A nanobody against an archaeal sigma-70 region 4 protein

Target, an archaeal RNA polymerase sigma-70 region 4 domain-containing protein: MVGIRNAFRSVKAELDEHLESINQNTAEIQANSGLLAEMEAKVDKICERLDELELVVNPGKFKRVDAKLTPREQEVFMMLYLSKGLSLGEIARRLGFTQDMVNSYIFNLISKGVPVRKELVGDVLVFSLDPEFKDLQARRNVLEIDPRISRQMTMYRL

Starting nanobody: EVQLQESGGGLVQAGGSLRLSCAASGSTISDANMGWYRQAPGKQREVVAVIDWDGDTDYVDSVKGRFTISRDNAKNTVYLQMNSLKPEDTAVYYCNVRFYNLGLSQEWGKGTLVTVSS

Co-folded model of the target and the binder:
Amino acid sequence: MVGIRNAFRSVKAELDEHLESINQNTAEIQANSGLLAEMEAKVDKICERLDELELVVNPGKFKRVDAKLTPREQEVFMMLYLSKGLSLGEIARRLGFTQDMVNSYIFNLISKGVPVRKELVGDVLVFSLDPEFKDLQARRNVLEIDPRISRQMTMYRL
Amino acid sequence: EVQLQESGGGLVQAGGSLRLSCAASGSTISDANMGWYRQAPGKQREVVAVIDWDGDTDYVDSVKGRFTISRDNAKNTVYLQMNSLKPEDTAVYYCNVRFYNLGLSQEWGKGTLVTVSS
Repeated sequence: MVGIRNAFRSVKAELDEHLESINQNTAEIQANSGLLAEMEAKVDKICERLDELELVVNPGKFKRVDAKLTPREQEVFMMLYLSKGLSLGEIARRLGFTQDMVNSYIFNLISKGVPVRKELVGDVLVFSLDPEFKDLQARRNVLEIDPRISRQMTMYRL
Repeated sequence: EVQLQESGGGLVQAGGSLRLSCAASGSTISDANMGWYRQAPGKQREVVAVIDWDGDTDYVDSVKGRFTISRDNAKNTVYLQMNSLKPEDTAVYYCNVRFYNLGLSQEWGKGTLVTVSS
């Protein structure tokens, strides 16, 4: 009986240590959240200065995006945004769509004003985004990508 | 963790109809993109129909006009209405959920067999 009580005390001590560790991790996550918010504000200010400079140097470079993207169009956009270029097959495989569906979604992105580039790399057609547009989207969220898609795909690309 | 259970498969004559159901448990599907996929023997799994959290749908060309995907978030369920069935629709049909929790992840149901006889 004494050995069983000592085992339970040992288990309880471990559980109490795990709870304390969880509480510490929670506090650190909250602190990191605050630091990220401060960094985000500083980045936003830098981007405002870059936008001001870009307007002086190259006014009117990009059309306004006039139409809302569907969730699937946003997924395809985020695949392109997070990469240096992907083929239709690669996008289709990652998202579970046909290449014809992906091609239709890319066409819709282009029609809505998203500057999608096409480049033939060997025998494979590769799609990418204009780097200055990627930067504009990062600063201003001009496409109004749903945070469920943009935040989660950016943070946990897997 | 979401778990998916399909039902409604079976044997049907060509030209007939079936309605598949996919009940989700463990999490709500209201924030998720859902889909139906199928796998015929010896073939790769292919998308059949998809539905987004805002209700927008899309279909593979071979089923357009014949199949309809829908969702009922109150019942945590997605449906596939299959009309004008053809022998080439014979496959195991799988429900799929894509959700954005700790990244993009997917879960699959166990599948339900649909056999369309000529």

The target site combined charged residues (Arg72, Glu75, Arg94, Arg148) with nonpolar surfaces (Pro71, Leu95, Phe97, Ile149). The binder met it with all three CDR loops and part of its framework; numbering here is sequential along each chain. Binding was never measured, and all structures and outcomes were computed.

Round 1. Changing binder aspartate 31 to tyrosine, valine 50 to leucine, aspartate 52 to serine and asparagine 101 to lysine gave a large predicted regression from the start. Asp31 and Asp52 had formed salt bridges with target Arg148 and Arg72, respectively. Removing those carboxylates was a plausible cause, although the variant could not be placed reliably.

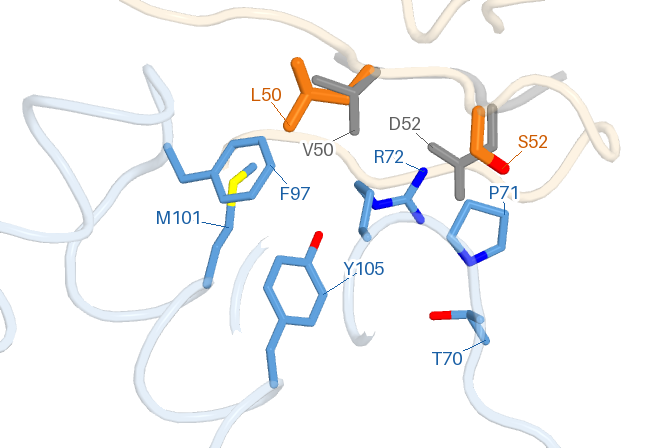
Valine 50 to leucine and aspartate 52 to serine, with old side chains gray, new ones orange, and target residues including Pro71, Arg72 and Phe97 blue. Throughout, dashed lines are the polar contacts of just the one model drawn; the description keeps to bonds found in a majority of the models.

Round 2. Changing asparagine 33 to serine and arginine 98 to tyrosine was predicted to weaken binding greatly. Asn33 had only grazed the target, whereas Arg98 in CDR3 had paired with target Glu75 and rested against Phe97. No dependable pose emerged, perhaps because tyrosine lacked the positive charge.

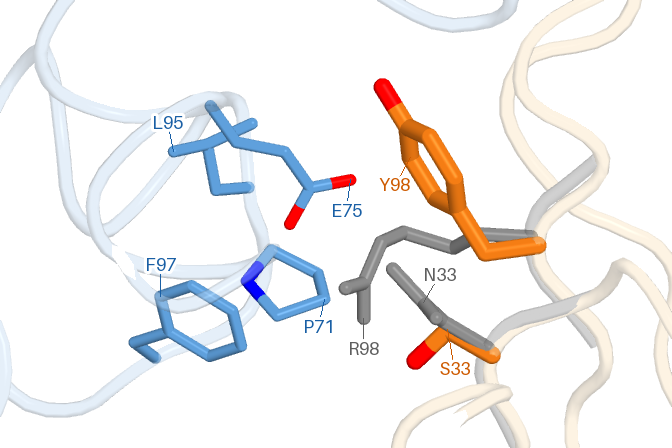
Arginine 98 to tyrosine and asparagine 33 to serine, overlaid on the earlier pose near target Glu75 and Phe97.

Round 3. With valine 50 to alanine and aspartate 58 to serine, predicted binding fell steeply and the pose became uncertain. In CDR2, Val50 had lain against target Arg72 and Phe97, and Asp58 had hydrogen-bonded to target Tyr105. The shorter side chains may have failed to reach these partners.

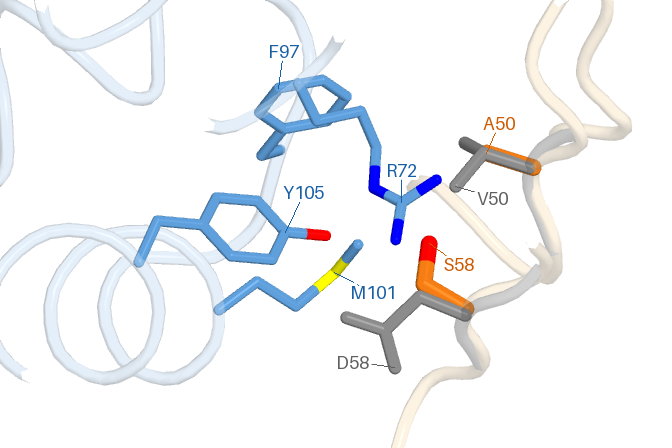
Aspartate 58 to serine and valine 50 to alanine, overlaid on the earlier pose near target Phe97 and Tyr105.

Round 4. Tryptophan 53 to phenylalanine, phenylalanine 99 to proline, leucine 102 to glutamate and serine 105 to asparagine gave a predicted improvement, and all were carried forward. The smaller ring at 53 still met target Pro71 and Arg148. Position 102 lost its backbone hydrogen bond to target Gln152, while binder Leu104 gained contact with target Arg94 and Leu95. Proline may have reshaped CDR3, but no substitution was tested alone.

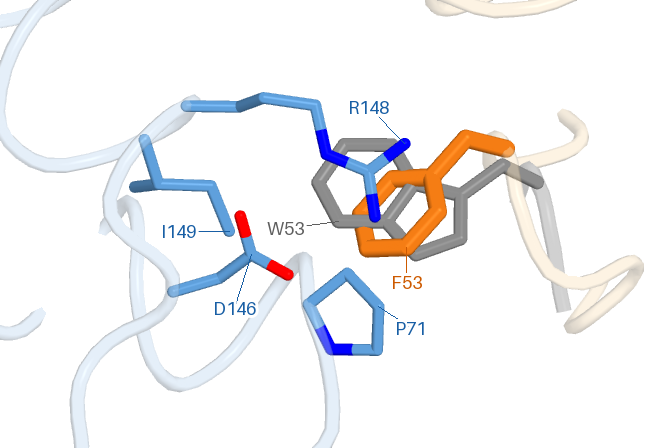
Tryptophan 53 to phenylalanine beside target Pro71, Asp146, Arg148 and Ile149.

Round 5. Aspartate 31 to leucine, aspartate 54 to arginine and tyrosine 100 to aspartate were predicted to weaken binding severely, leaving no reliable pose. They removed the salt-bridge partner of target Arg148 and a ring that had covered Arg148, Ile149 and Gln152. The new arginine, near target Pro71, may also have repelled neighbouring Arg72.

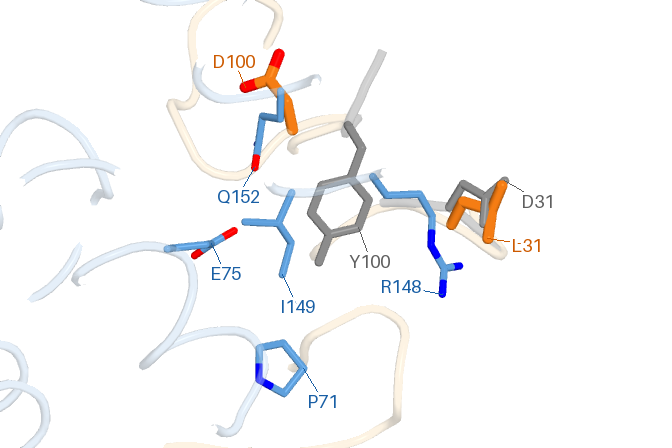
Tyrosine 100 to aspartate and aspartate 31 to leucine, overlaid on the earlier pose near target Arg148 and Gln152.

Round 6. With phenylalanine 53 to tyrosine, tyrosine 100 to valine and asparagine 101 to serine, modelled binding dropped sharply. Both original rings had touched target Arg148. An added hydroxyl at 53 or a short, branched residue at 100 might have disturbed that packing, but the new pose was too uncertain to tell.

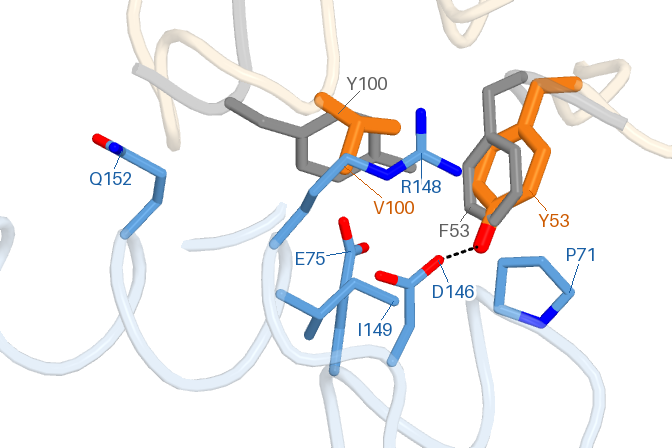
Tyrosine 100 to valine and phenylalanine 53 to tyrosine beside target Pro71, Arg148 and Ile149.

Round 7. Threonine 57 to alanine, tyrosine 100 to leucine and glutamine 106 to phenylalanine gave a predicted improvement on the best design so far and were kept. Leu100 left the target's Arg148 patch to lie against Gly96, making a backbone-to-backbone hydrogen bond with Arg94. Binder Val47 also reached target Thr98. These gains may have outweighed the lost backbone bond from position 57 to target Arg72; Phe106 made no lasting contact.

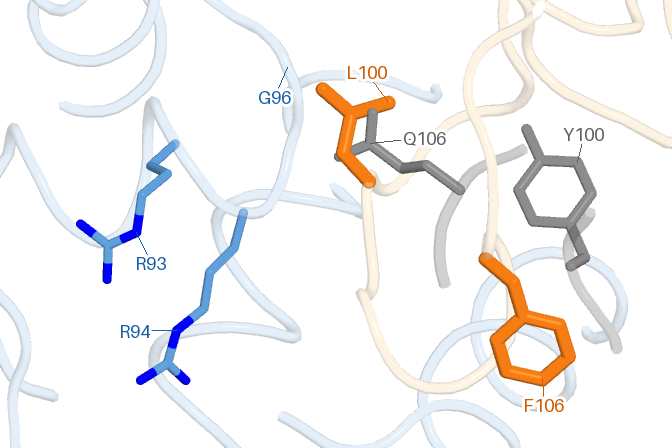
Tyrosine 100 to leucine and glutamine 106 to phenylalanine, with the old binder overlaid on the new pose near target Arg94 and Gly96.

Round 8. Threonine 28 to serine, phenylalanine 53 to leucine, alanine 57 to threonine and leucine 100 to phenylalanine were predicted to weaken binding greatly. Phe53 had nestled among target Pro71, Asp146, Arg148 and Ile149, a patch that leucine only brushed. Phe100 turned to target Arg148 and gave up the bond to Arg94. Either loss could have contributed.

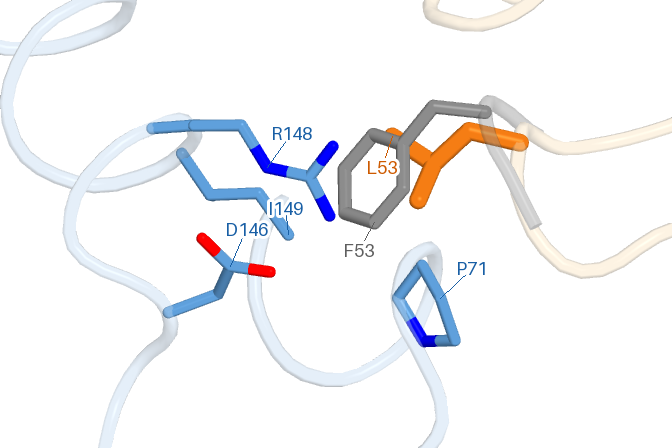
Phenylalanine 53 to leucine beside target Pro71, Asp146, Arg148 and Ile149.

Round 9. With aspartate 58 to arginine, tyrosine 59 to histidine, leucine 100 to serine and leucine 104 to arginine, predicted binding fell far, and no pose was trustworthy. Asp58 had bonded to target Tyr105, and the leucines had met target Gly96 and Tyr156. Extra positive charge probably suited this arginine-rich site poorly.

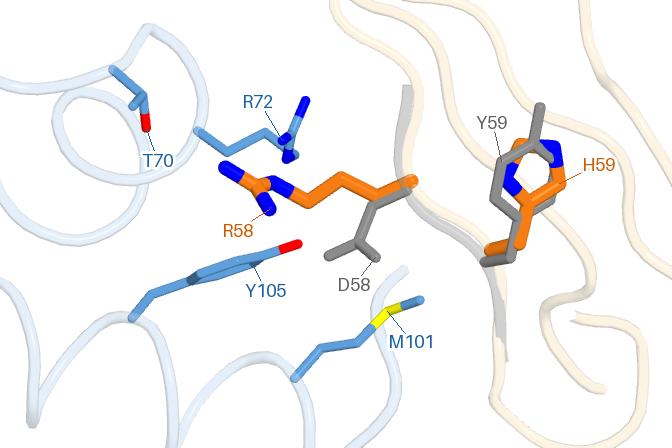
Aspartate 58 to arginine and tyrosine 59 to histidine, overlaid on the earlier pose near target Arg72, Met101 and Tyr105.

Round 10. Aspartate 52 to valine and proline 99 to methionine gave a predicted regression. Val52 still touched target Arg72 but could not form the salt bridge, while Met99 exchanged packing against target Leu95 and Gln152 for a backbone bond to Gln152. Binder Asp58 gained a bridge to Arg72, apparently insufficient compensation.

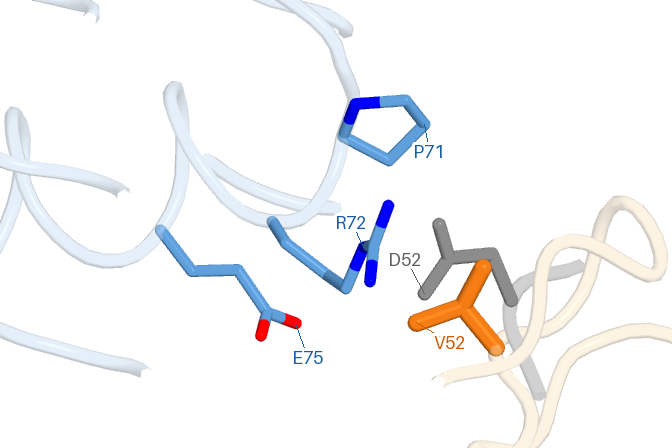
Aspartate 52 to valine beside target Pro71, Arg72 and Glu75.

Round 11. Valine 50 to threonine, aspartate 56 to alanine and asparagine 101 to aspartate were predicted to weaken binding severely. The variant could not be positioned with confidence. Likely liabilities were a hydroxyl facing target Phe97 and the removal of Asp56, another charged partner of target Arg72.

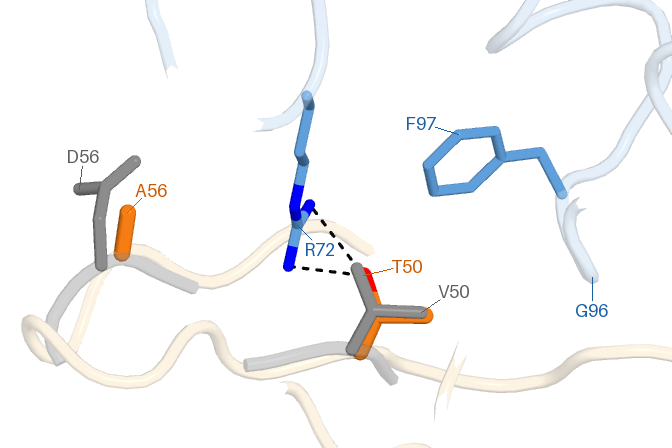
Valine 50 to threonine and aspartate 56 to alanine beside target Arg72 and Phe97.

Round 12. With aspartate 52 to asparagine, tyrosine 59 to isoleucine, arginine 98 to tyrosine and asparagine 105 to tyrosine, computed binding declined steeply, without a dependable pose. Asn52 preserved aspartate's shape but not its charge, so target Arg72 presumably lost a salt bridge, as did Glu75 with the removal of binder Arg98.

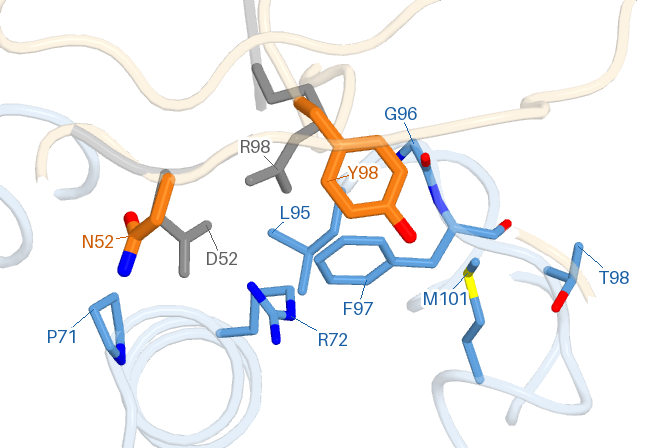
Arginine 98 to tyrosine and aspartate 52 to asparagine, overlaid on the earlier pose near target Arg72 and Phe97.

Round 13. Aspartate 31 to methionine, asparagine 33 to valine and leucine 100 to isoleucine gave a large predicted regression and an uncertain pose. The nonpolar CDR1 replacements could reproduce neither the bridge to target Arg148 nor Asn33's hydrogen bond to target Glu75. Isoleucine, branched close to the backbone, may also have strained CDR3.

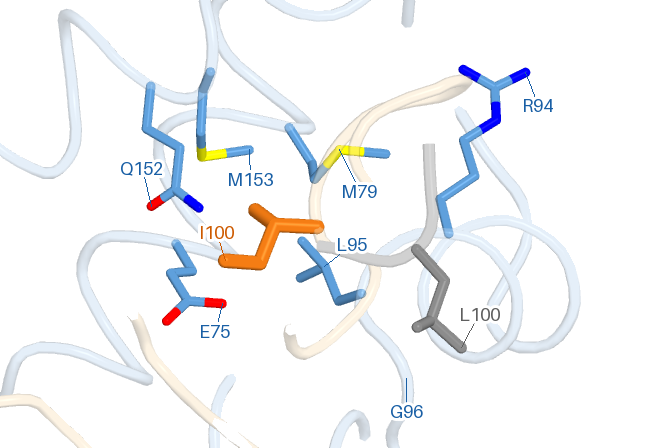
Leucine 100 to isoleucine, overlaid on the earlier pose near target Arg94, Leu95 and Gly96.

Round 14. Phenylalanine 53 to glutamine, aspartate 58 to tryptophan and arginine 98 to tyrosine were predicted to weaken binding greatly. All three original residues were well engaged, Arg98 by then with target Glu75, Leu95, Phe97 and Gln152. Without a reliable pose, the damage could not be apportioned.

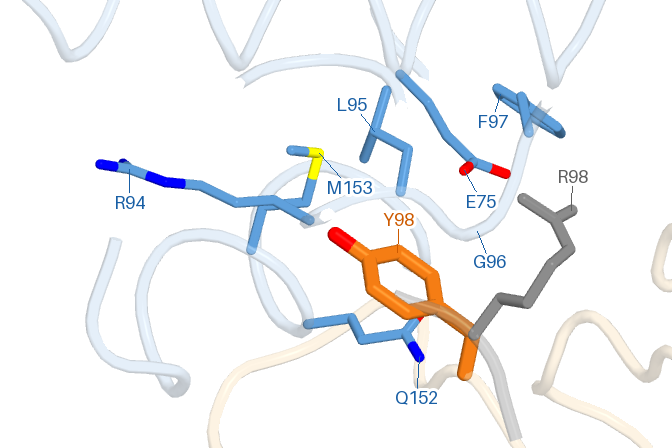
Arginine 98 to tyrosine, overlaid on the earlier pose near target Glu75, Leu95 and Phe97.

Round 15. With phenylalanine 53 to tyrosine, alanine 57 to glutamate and leucine 100 to aspartate, predicted binding dropped sharply. Tyr53 retained only target Pro71, and the new aspartate lost the backbone bond to target Arg94. Binder Tyr37 and Val50 lost their respective bond to target Gly96 and packing against Phe97, while binder Asp61 approached the like-charged target Asp100. Negative charge evidently needed appropriate placement.

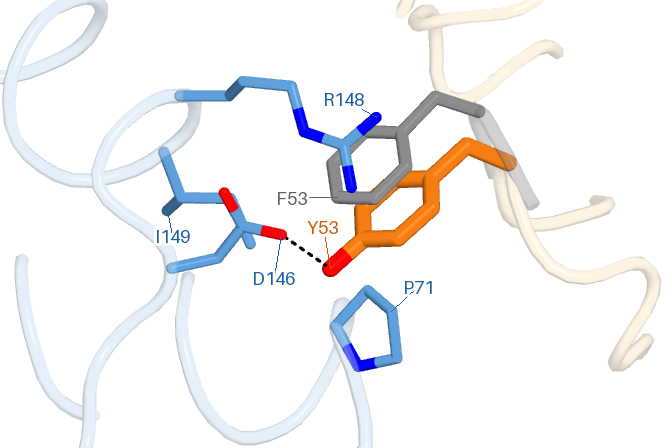
Phenylalanine 53 to tyrosine beside target Pro71, Asp146, Arg148 and Ile149.

Round 16. Asparagine 33 to glycine and leucine 104 to histidine gave a predicted improvement and were retained. Gly33 gave up the hydrogen bond to target Glu75, and His104 rested against target Tyr156 as leucine had. These contacts did not explain the gain.

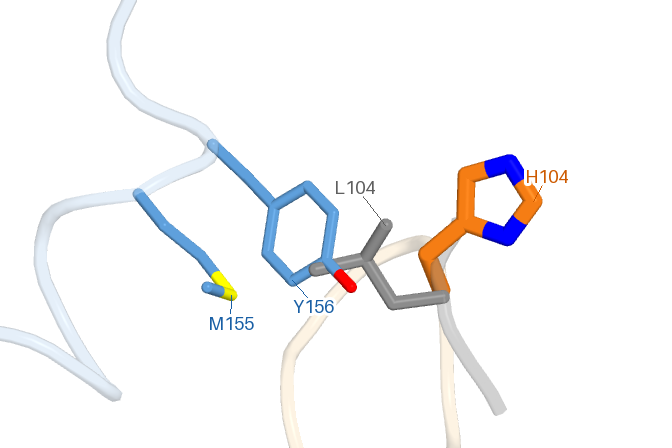
Leucine 104 to histidine beside target Met155 and Tyr156.

Round 17. Alanine 57 to threonine, proline 99 to phenylalanine and phenylalanine 106 to arginine were predicted to weaken binding. Pro99 had fitted against target Glu75, Gln152 and Met153, of which Phe99 kept only Gln152, and binder His104 parted from target Tyr156. Thr57's restored backbone bond to target Arg72 seemingly did not compensate.

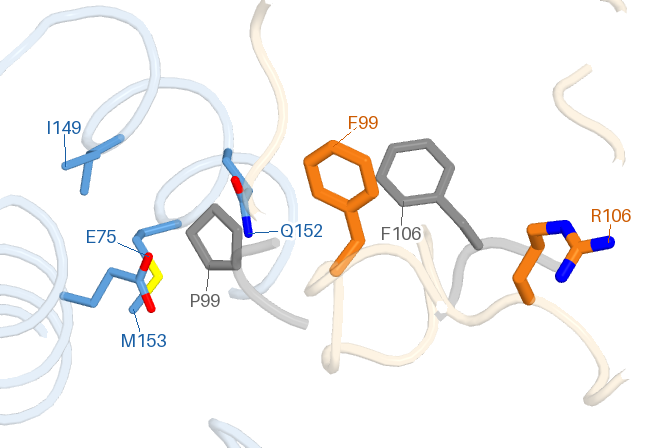
Proline 99 to phenylalanine and phenylalanine 106 to arginine, with target Glu75, Gln152 and Met153.

The best design was that of round 16, which also carried the substitutions of rounds 4 and 7. It was predicted to bind far better than the start, with a confidently modelled interface.

Final nanobody: EVQLQESGGGLVQAGGSLRLSCAASGSTISDAGMGWYRQAPGKQREVVAVIDFDGDADYVDSVKGRFTISRDNAKNTVYLQMNSLKPEDTAVYYCNVRPLNEGHNFEWGKGTLVTVSS

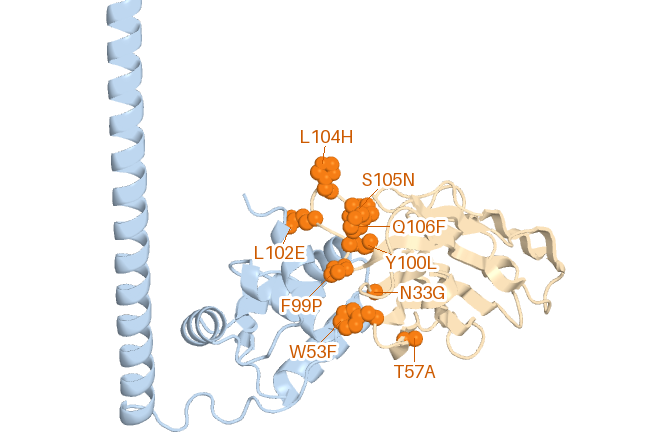
The final complex, with the target pale blue, the binder pale orange and side chains differing from the start as orange spheres.

The predictions favoured binder aspartates at 31 for target Arg148, at 52 and 56 for Arg72, and at 58 for Tyr105, together with arginine at 98 for Glu75. For packing, they favoured valines at 47 and 50 against target Phe97, and phenylalanine at 53 between Pro71 and Arg148. The preferred CDR3 set Pro99 against target Gln152 and Met153, Leu100 against Leu95, Glu102 in a salt bridge with Arg94, and His104 against Tyr156. Designs fared worse when they removed the charged anchors, added arginines, replaced Pro99 with larger residues, or exchanged Val50, Phe53 or Leu100 even for close relatives. Because substitutions always came in groups, each preference remained an inference.